Engineer: The surface our nanobody covers is an acidic stretch of helix beside a short strand that runs into a pair of prolines. It belongs to a DUF7718 domain-containing protein from Halonotius.

Target: MGEKEPREYDREYTTPLKHRTRRRIGYTQHRGTVTRFVVQLEYRVDGEWMEVVRFDHDPKSDHAHDVTEEGVHMDVYRDGDKLRSEEVFPPMRAGEALTFAEEHLNQHAERYINRFETWHEIKTR

Starting nanobody: QVQLVESGGGSVQAGGSLRLSCAASGNISSIKTMGWFRQGPGKEREGVASIVLEFDRTYYTDSVKGRFTISQDNAKNTIYLQMNSLKPEDTAMYFCAGANSMVRLSRLEERAAYWGRGTQVTVSS

The predicted pose of the binder on its target:
């Protein structure tokens, strides 16, 4: 409970993926330029949506990443906590990073979901 | 331990060219960004150019765009700075820097873990 709560986004929506999984996307624009975003893969466990991996950009937050200065990071979650942050791509414009993160999840979500299921001993058969 | 060694400095007339080299040695596998800084007489040190090694992605300060080119030779663990159309204002001690994260030039000075001792570049009119 000591973490700063995320600010609201101008647009935010979810897209269901496979059984018990979804992608959550939020972003804010100023004068047509993306200034903040989140792209998060989530898994439903015991009625609650749990983070699997998270990409974000919020240069005004001490707890988020700045993709324009530090590149695209993927935060990896285990047991409801951030386990680590992985550097995925060098610094780029925030709108490009949002698209990159979406495409990255489209390509890799099954791997992250399988790992999450293994870590949490979730039966899928 | 990491060692960065610059070479290629010298004196040249305005309009001339020089090529600087920075060879990295030691436990260098963690280095993700390298770059060049310079400090002219009576001036603060400023970033010149940087490169994120894995992606060959480059960044430049505005005053050198179109004149300077940063590049790398992965086999030699060396980065280069090709300096064309040199001006007296380019006179400075040039330093090589390295960081263990992927960062843009504007963040590299803050993040640099390794610095060379510098090589002098003098441009006469």
């Amino acid at each position: 409970m000591g973490e700063k709560e995320p600010r609201e986004y101008d647009r935010e929506y979810t897209t269901p993926l496979k059984h018990r999984t979804r992608r959550r996307i939020g972003y804010t624009q100023h004068r047509g330029t993306v200034t903040r975003f989140v792209v998060q893969l989530e898994y439903r466990v015991d009625g609650e949506w749990m983070e699997v991996v998270r990409f974000d950009h919020d240069p005004k937050s001490d707890h988020a990443h700045d993709v324009t200065e530090e590149g695209v990071h993927m935060d990896v979650y285990r047991d409801g906590d951030k386990l680590r942050s992985e550097e995925v791509f060098p610094p780029m414009r925030a709108g490009e990073a949002l698209t990159f993160a979406e495409e990255h999840l489209n390509q890799h979500a099954e791997r992250y979901i399988n790992r999450f299921e293994t870590w949490h001993e979730i039966k899928t058969r | 331990q990491v060692q960065l060694v610059e070479s290629g400095g010298g004196s040249v007339q305005a309009g001339g060219s020089l090529r600087l080299s920075c060879a990295a040695s030691g436990n260098i596998s963690s280095i993700k960004t390298m770059g060049w800084f310079r400090q002219g007489p009576g001036k603060e040190r400023e970033g010149v150019a940087s490169i994120v090694l894995e992606f060959d992605r480059t960044y430049y300060t505005d005053s050198v765009k179109g004149r300077f080119t940063i590049s790398q030779d992965n086999a030699k663990n060396t980065i280069y700075l090709q300096m064309n159309s040199l001006k007296p204002e380019d006179t400075a001690m040039y330093f090589c820097a390295g960081a263990n994260s992927m960062v843009r030039l504007s963040r590299l000075e803050e993040r640099a873990a390794y610095w060379g001792r510098g090589t002098q570049v003098t441009v006469s009119s």

How do they meet?

Analyst: Numbering each chain sequentially, the binder's CDR2 residues Val52, Phe55, Arg57 and Tyr59 gather around the target's Phe89, Pro90 and Pro91. CDR1's Lys32 and CDR3's Met102 meet Glu87 on the target's strand, while CDR3's Arg104, Ser106, Arg107 and Arg111 face its helical Glu69 and Glu70. All structures and binding changes here are computed, not measured. Edits are always to the binder, and each design is compared with the template, the best so far.

Engineer: What do K32R, R57A and N100A do?

Analyst: The calculation disfavors them. Arg32 keeps the salt bridge to Glu87, and position 100 still only grazes that residue. Ala57 reaches Pro90 but loses arginine's contact with Phe89 and hydrogen bond to the Pro91 backbone. Those losses may contribute, although Met102 gains contact with Val88.

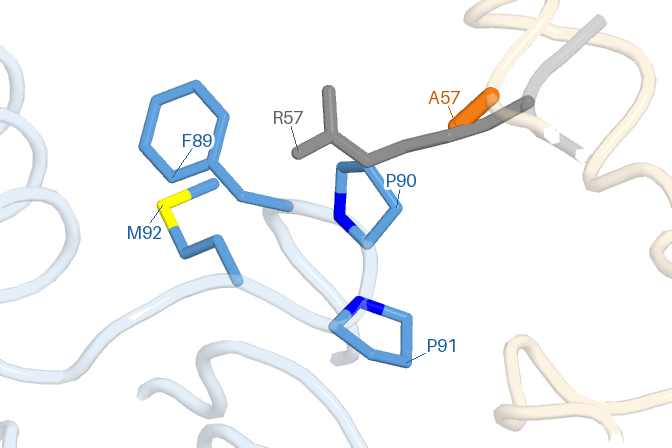
R57A near target Phe89, Pro90 and Pro91, with the old side chain gray, the new orange and target residues blue. In every panel, a dashed line is a polar contact in that particular model; the discussion ignores those that don't recur across predictions.

Engineer: And R57T, M102L and A113Q?

Analyst: Strongly disfavored, with no reliable placement of the binder, so new contacts are unknown. Met102 lies across Glu87, Phe89 and Pro90, where branched leucine may fit differently. Threonine shortens position 57, and Ala113 has no stable contact to lose.

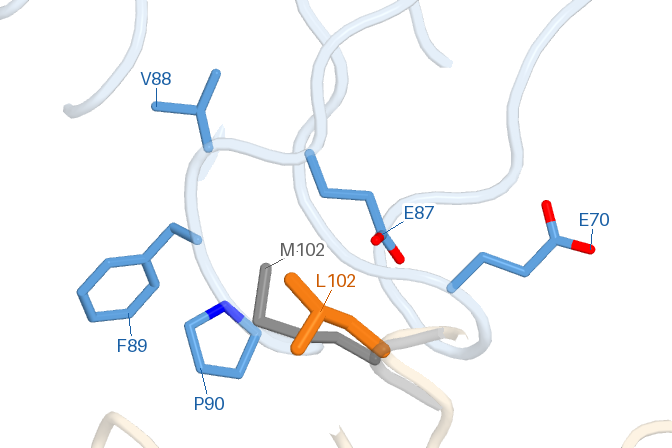
M102L on the template's pose, beside target Glu87, Phe89 and Pro90.

Engineer: How about R57Y, V103P and S106R?

Analyst: The calculation heavily disfavors this design and cannot dock it convincingly. Proline could constrain CDR3 between the backbone hydrogen bonds made by residues 102 and 104. Bulky arginine also replaces Ser106, a hydrogen-bond partner of Glu69, and a ring replaces flexible Arg57.

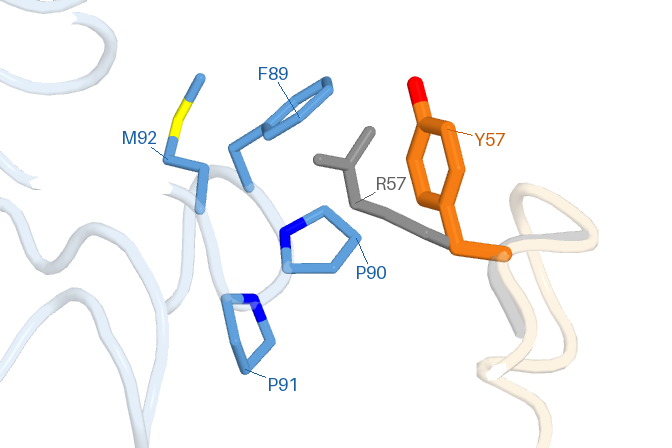
R57Y overlaid on the template near target Phe89, Pro90 and Pro91.

Engineer: What about R57S, R104E and S106Y?

Analyst: Also strongly disfavored, and the pose is uncertain. Glu104 would bring negative charge next to the target's Glu69, suggesting repulsion, while the side chains that hydrogen-bond from 57 and 106 change size sharply.

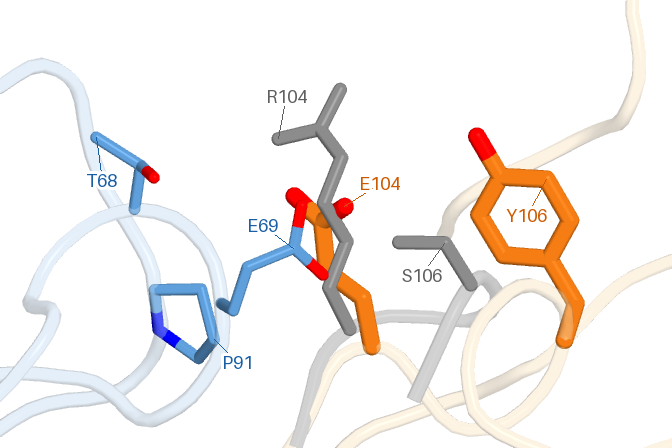
R104E and S106Y on the template's pose, by target Glu69 and Pro91.

Engineer: Suppose we take R57D, Y59H and S101G.

Analyst: They are disfavored by a wide margin, with no dependable complex. Arg57 and Tyr59 both hydrogen-bond to the Pro91 backbone, which their shorter replacements may not reach. Glycine could also loosen CDR3 near Glu87.

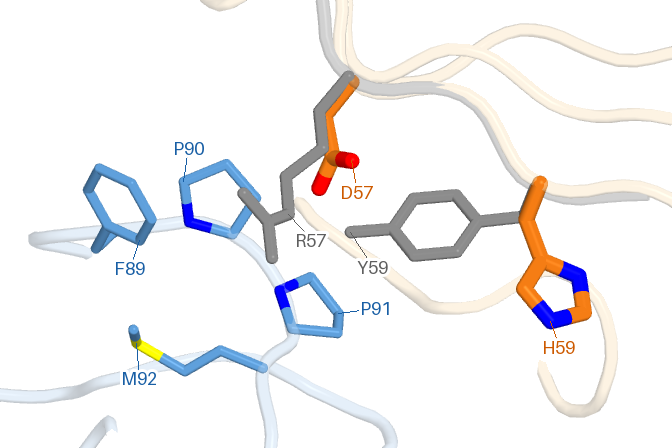
R57D and Y59H superimposed on the template near target Pro90 and Pro91.

Engineer: What happens with Y59F, R104K and R111G?

Analyst: The calculation strongly disfavors them, leaving the binding mode unresolved. Lys104 keeps its charge, but phenylalanine lacks the hydroxyl for bonding to Pro91, and glycine cannot form Arg111's salt bridge with Glu70.

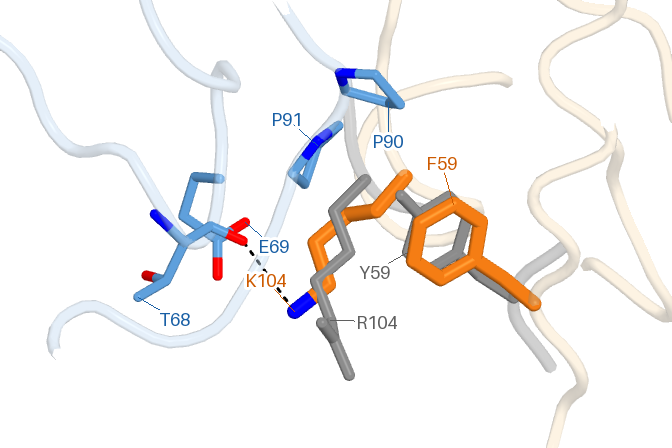
R104K and Y59F with target Glu69, Pro90 and Pro91.

Engineer: And F55R, R57H and S106Q?

Analyst: Heavily disfavored, again without a trustworthy pose. Phe55 rests against Phe89 and Pro90, a nonpolar patch that probably suits a ring better than a charge. The other edits alter hydrogen-bond partners of Pro91 and Glu69.

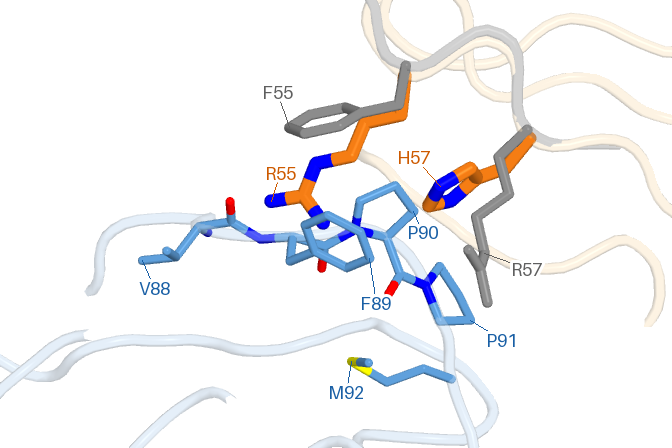
F55R and R57H on the template's pose, near target Phe89, Pro90 and Pro91.

Engineer: How do R104F, R107P and R111H fare?

Analyst: This trio is strongly disfavored, and no clear arrangement emerges. It strips positive charge from the loop facing Glu69 and Glu70, including the arginines that form salt bridges with Glu70. Proline may distort that loop too.

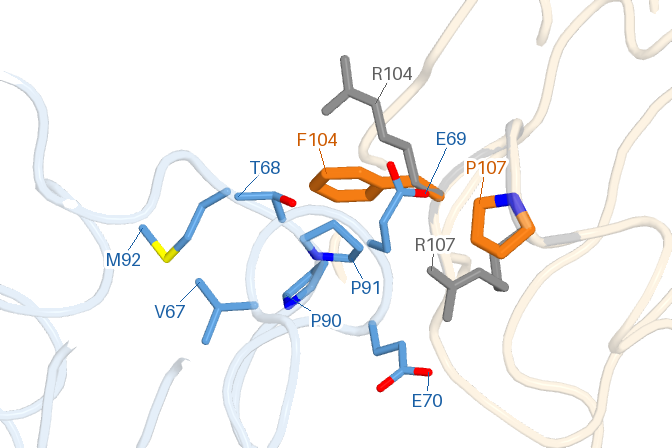
R104F and R107P overlaid on the template beside target Glu69 and Glu70.

Engineer: What of R57K, R107D and R111E?

Analyst: The calculation disfavors them sharply and gives no credible pose. Lys57 preserves charge, but the other edits turn Glu70's salt-bridge partners into acids, which would be expected to repel it.

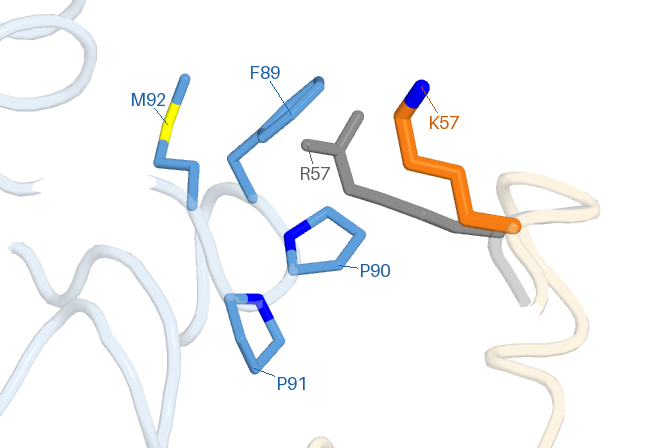
R57K on the template's pose, near target Phe89, Pro90 and Pro91.

Engineer: And I28T, M102A and A113D?

Analyst: Strongly disfavored, with the binder's position in doubt. Neither Ile28 nor Ala113 holds the target steadily, so suspicion falls on alanine being too small to cover Phe89 and Pro90 as Met102 does. Indirect effects remain possible.

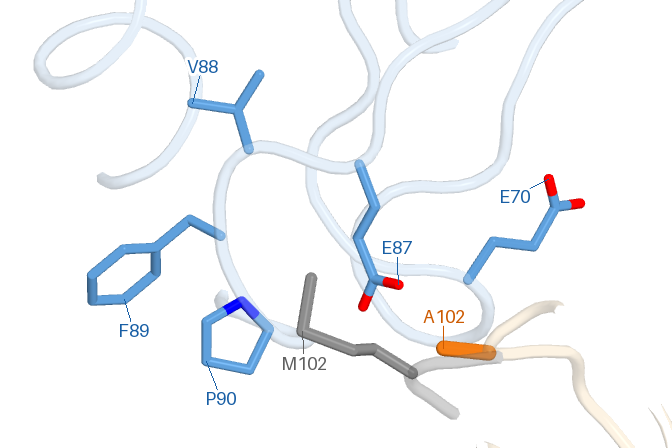
M102A beside target Glu87, Phe89 and Pro90.

Engineer: What about F55R, M102V and R111A?

Analyst: They are disfavored by a large margin and yield no reliable complex. The ring at 55 and the long side chain at 102 both leave the Phe89 and Pro90 patch, and Ala111 cannot pair with Glu70.

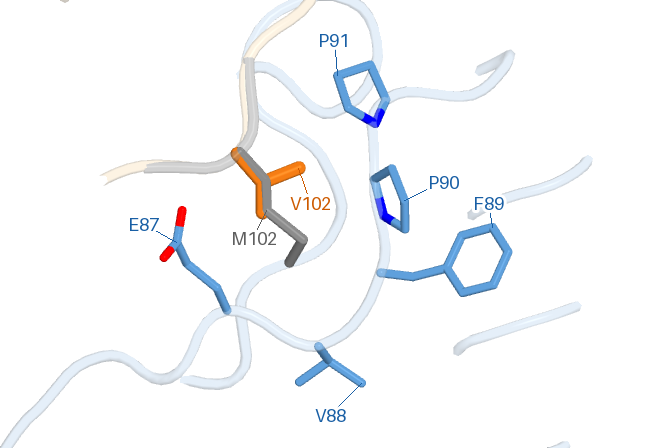
M102V superimposed on the template by target Glu87, Phe89 and Pro90.

Engineer: What do R57K, M102Y and R104S give?

Analyst: The calculation favors this design, which becomes the template. Tyr102 keeps the backbone hydrogen bond to Glu87 and covers Phe89 and Pro90, where its broad ring plausibly fits well. Ser104 retains the backbone-to-backbone bond with Glu69 and adds another hydrogen bond to it. Lys57 touches only Pro90, so arginine's bond to Pro91 is dispensable here. No edit can take sole credit.

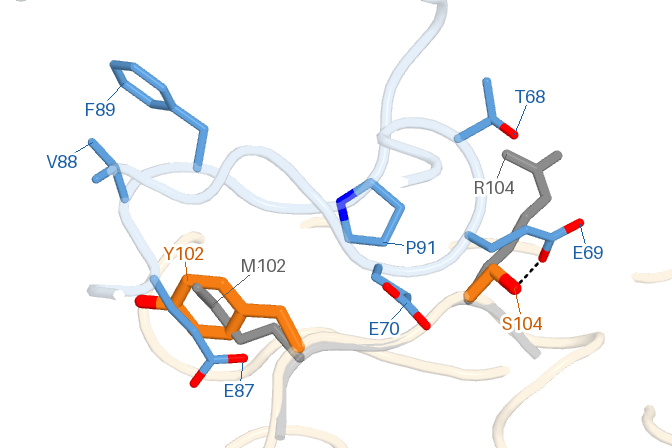
M102Y and R104S with target Glu69, Glu87, Phe89 and Pro91.

Engineer: From there, what about E54Q, S101H and V103I?

Analyst: They are favored and carried into the template. His101 lies against Glu87, which serine only skimmed, and Ile103 settles against Glu70, whereas valine just brushed Glu69 and Pro91. This fuller contact may outweigh the loss of Arg107's salt bridge to Glu70. Gln54 makes no lasting contact but removes a negative charge near an acidic target.

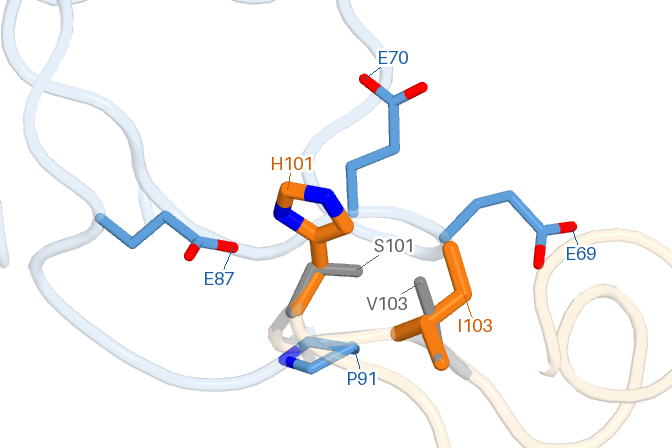
V103I and S101H with target Glu69, Glu70, Glu87 and Pro91.

Engineer: And Y102R, I103A and S104R?

Analyst: Strongly disfavored, with no convincing pose. Arginine at 104 works in the starting model, so the likelier culprits are a charge replacing the ring over Phe89 and Pro90, and alanine falling short of Glu70.

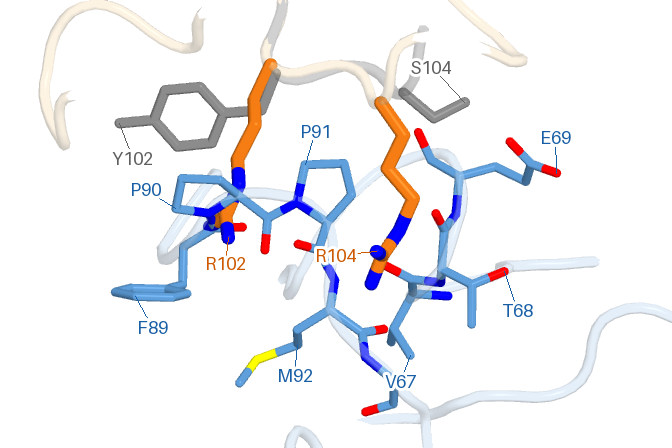
Y102R and S104R on the template's pose, near target Glu69, Phe89 and Pro90.

Engineer: How about F55D, N100K and Y102V?

Analyst: The calculation heavily disfavors them and cannot place the binder reliably. Lys100 could in principle complement Glu87, but both rings covering Phe89 and Pro90 are gone, one replaced by an acid.

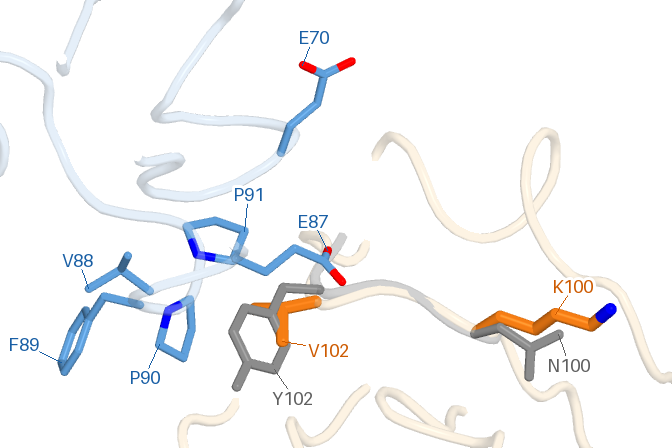
Y102V and N100K overlaid on the template by target Glu87, Phe89 and Pro90.

Engineer: What happens with V52I, H101R and S104V?

Analyst: They are strongly disfavored. Yet Arg101 forms salt bridges with Glu70 and Glu87, Arg107 gains one with Glu69 and Arg111 with Glu70, and Ile52 extends from Pro90 to Pro91. Against that, Val104 keeps only its backbone bond to Glu69, Ser106 loses its bond there, and Tyr59 leaves Pro91. Those losses seem to outweigh the added charge pairing.

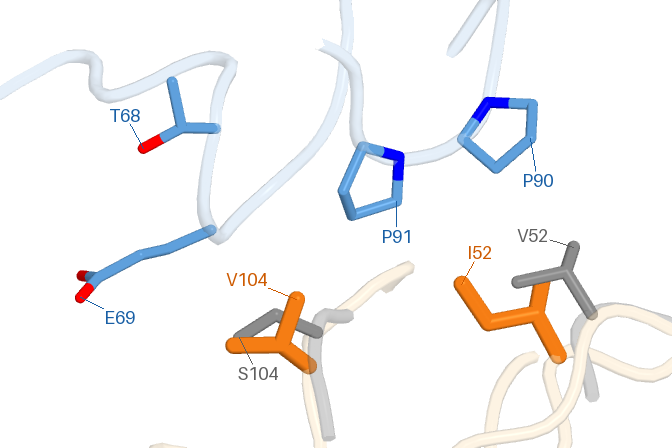
S104V and V52I with target Glu69, Pro90 and Pro91.

Engineer: And V52I, Y102Q and S104G?

Analyst: Again the calculation sharply disfavors the design, and its pose is unsettled. Glutamine offers Phe89 and Pro90 less nonpolar surface, glycine lacks serine's hydroxyl for Glu69, and Ile52 adds bulk beside Pro90.

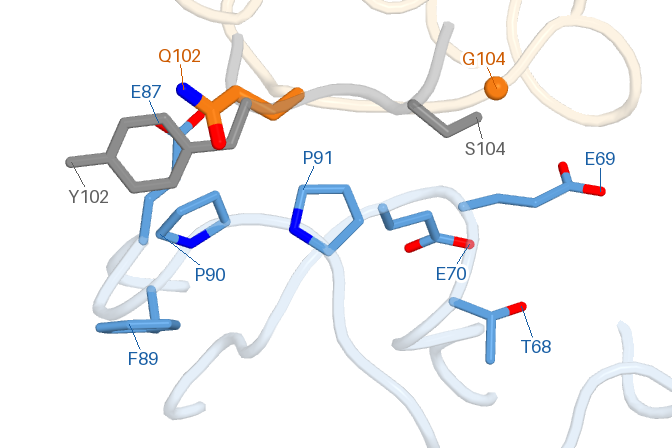
Y102Q and S104G near target Glu69, Glu87, Phe89 and Pro90.

Engineer: What about F55Y, Y59F and R111G?

Analyst: Strongly disfavored. Tyr55 keeps its contacts and adds a hydrogen bond to the Val88 backbone, but Phe59 loses the bond to Pro91 and hardly reaches it. Arg111 only grazes Glu70 in this template, yet Ile103 also loses contact with Glu70, so glycine may unsettle CDR3.

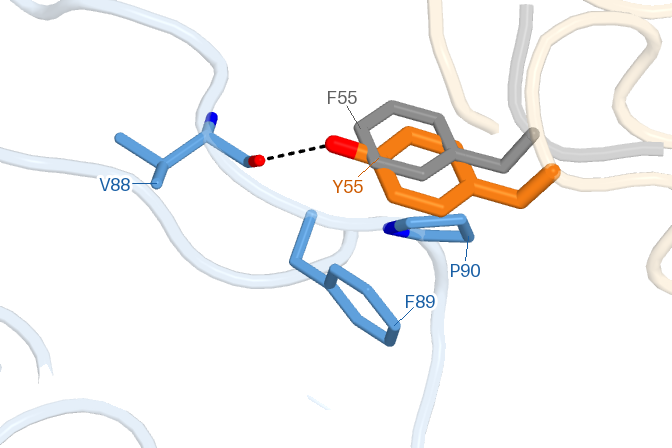
F55Y beside target Val88, Phe89 and Pro90.

Engineer: Which design comes out best overall?

Analyst: The one carrying E54Q, R57K, S101H, M102Y, V103I and R104S. The calculation strongly favors it over the start, and its predicted interface is confident.

Final nanobody: QVQLVESGGGSVQAGGSLRLSCAASGNISSIKTMGWFRQGPGKEREGVASIVLQFDKTYYTDSVKGRFTISQDNAKNTIYLQMNSLKPEDTAMYFCAGANHYISLSRLEERAAYWGRGTQVTVSS

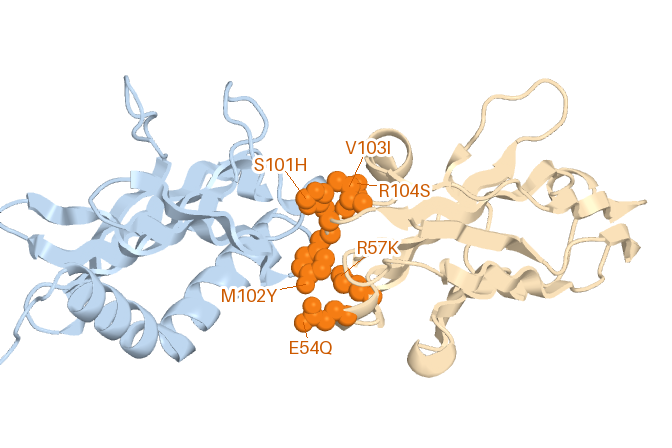
The final complex, with target pale blue, binder pale orange and changed side chains as orange spheres.

Engineer: So what does this target want from a binder?

Analyst: The predictions favor aromatic residues at binder positions 55 and 102 over the target's Phe89 and Pro90, with Val52 and Lys57 alongside and Tyr59 hydrogen-bonding to Pro91. They favor CDR3 backbone bonds from 102 to Glu87 and 104 to Glu69, serines at 104 and 106 for Glu69, His101 and Lys32 at Glu87, and Ile103 against Glu70.

They argue against small or charged residues at 102, charge at 55, losing Tyr59's hydroxyl, acids facing the glutamates, and proline or glycine in CDR3's contact stretch. Extra salt bridges do not guarantee better predicted binding. Since the edits come in groups, each preference is an inference.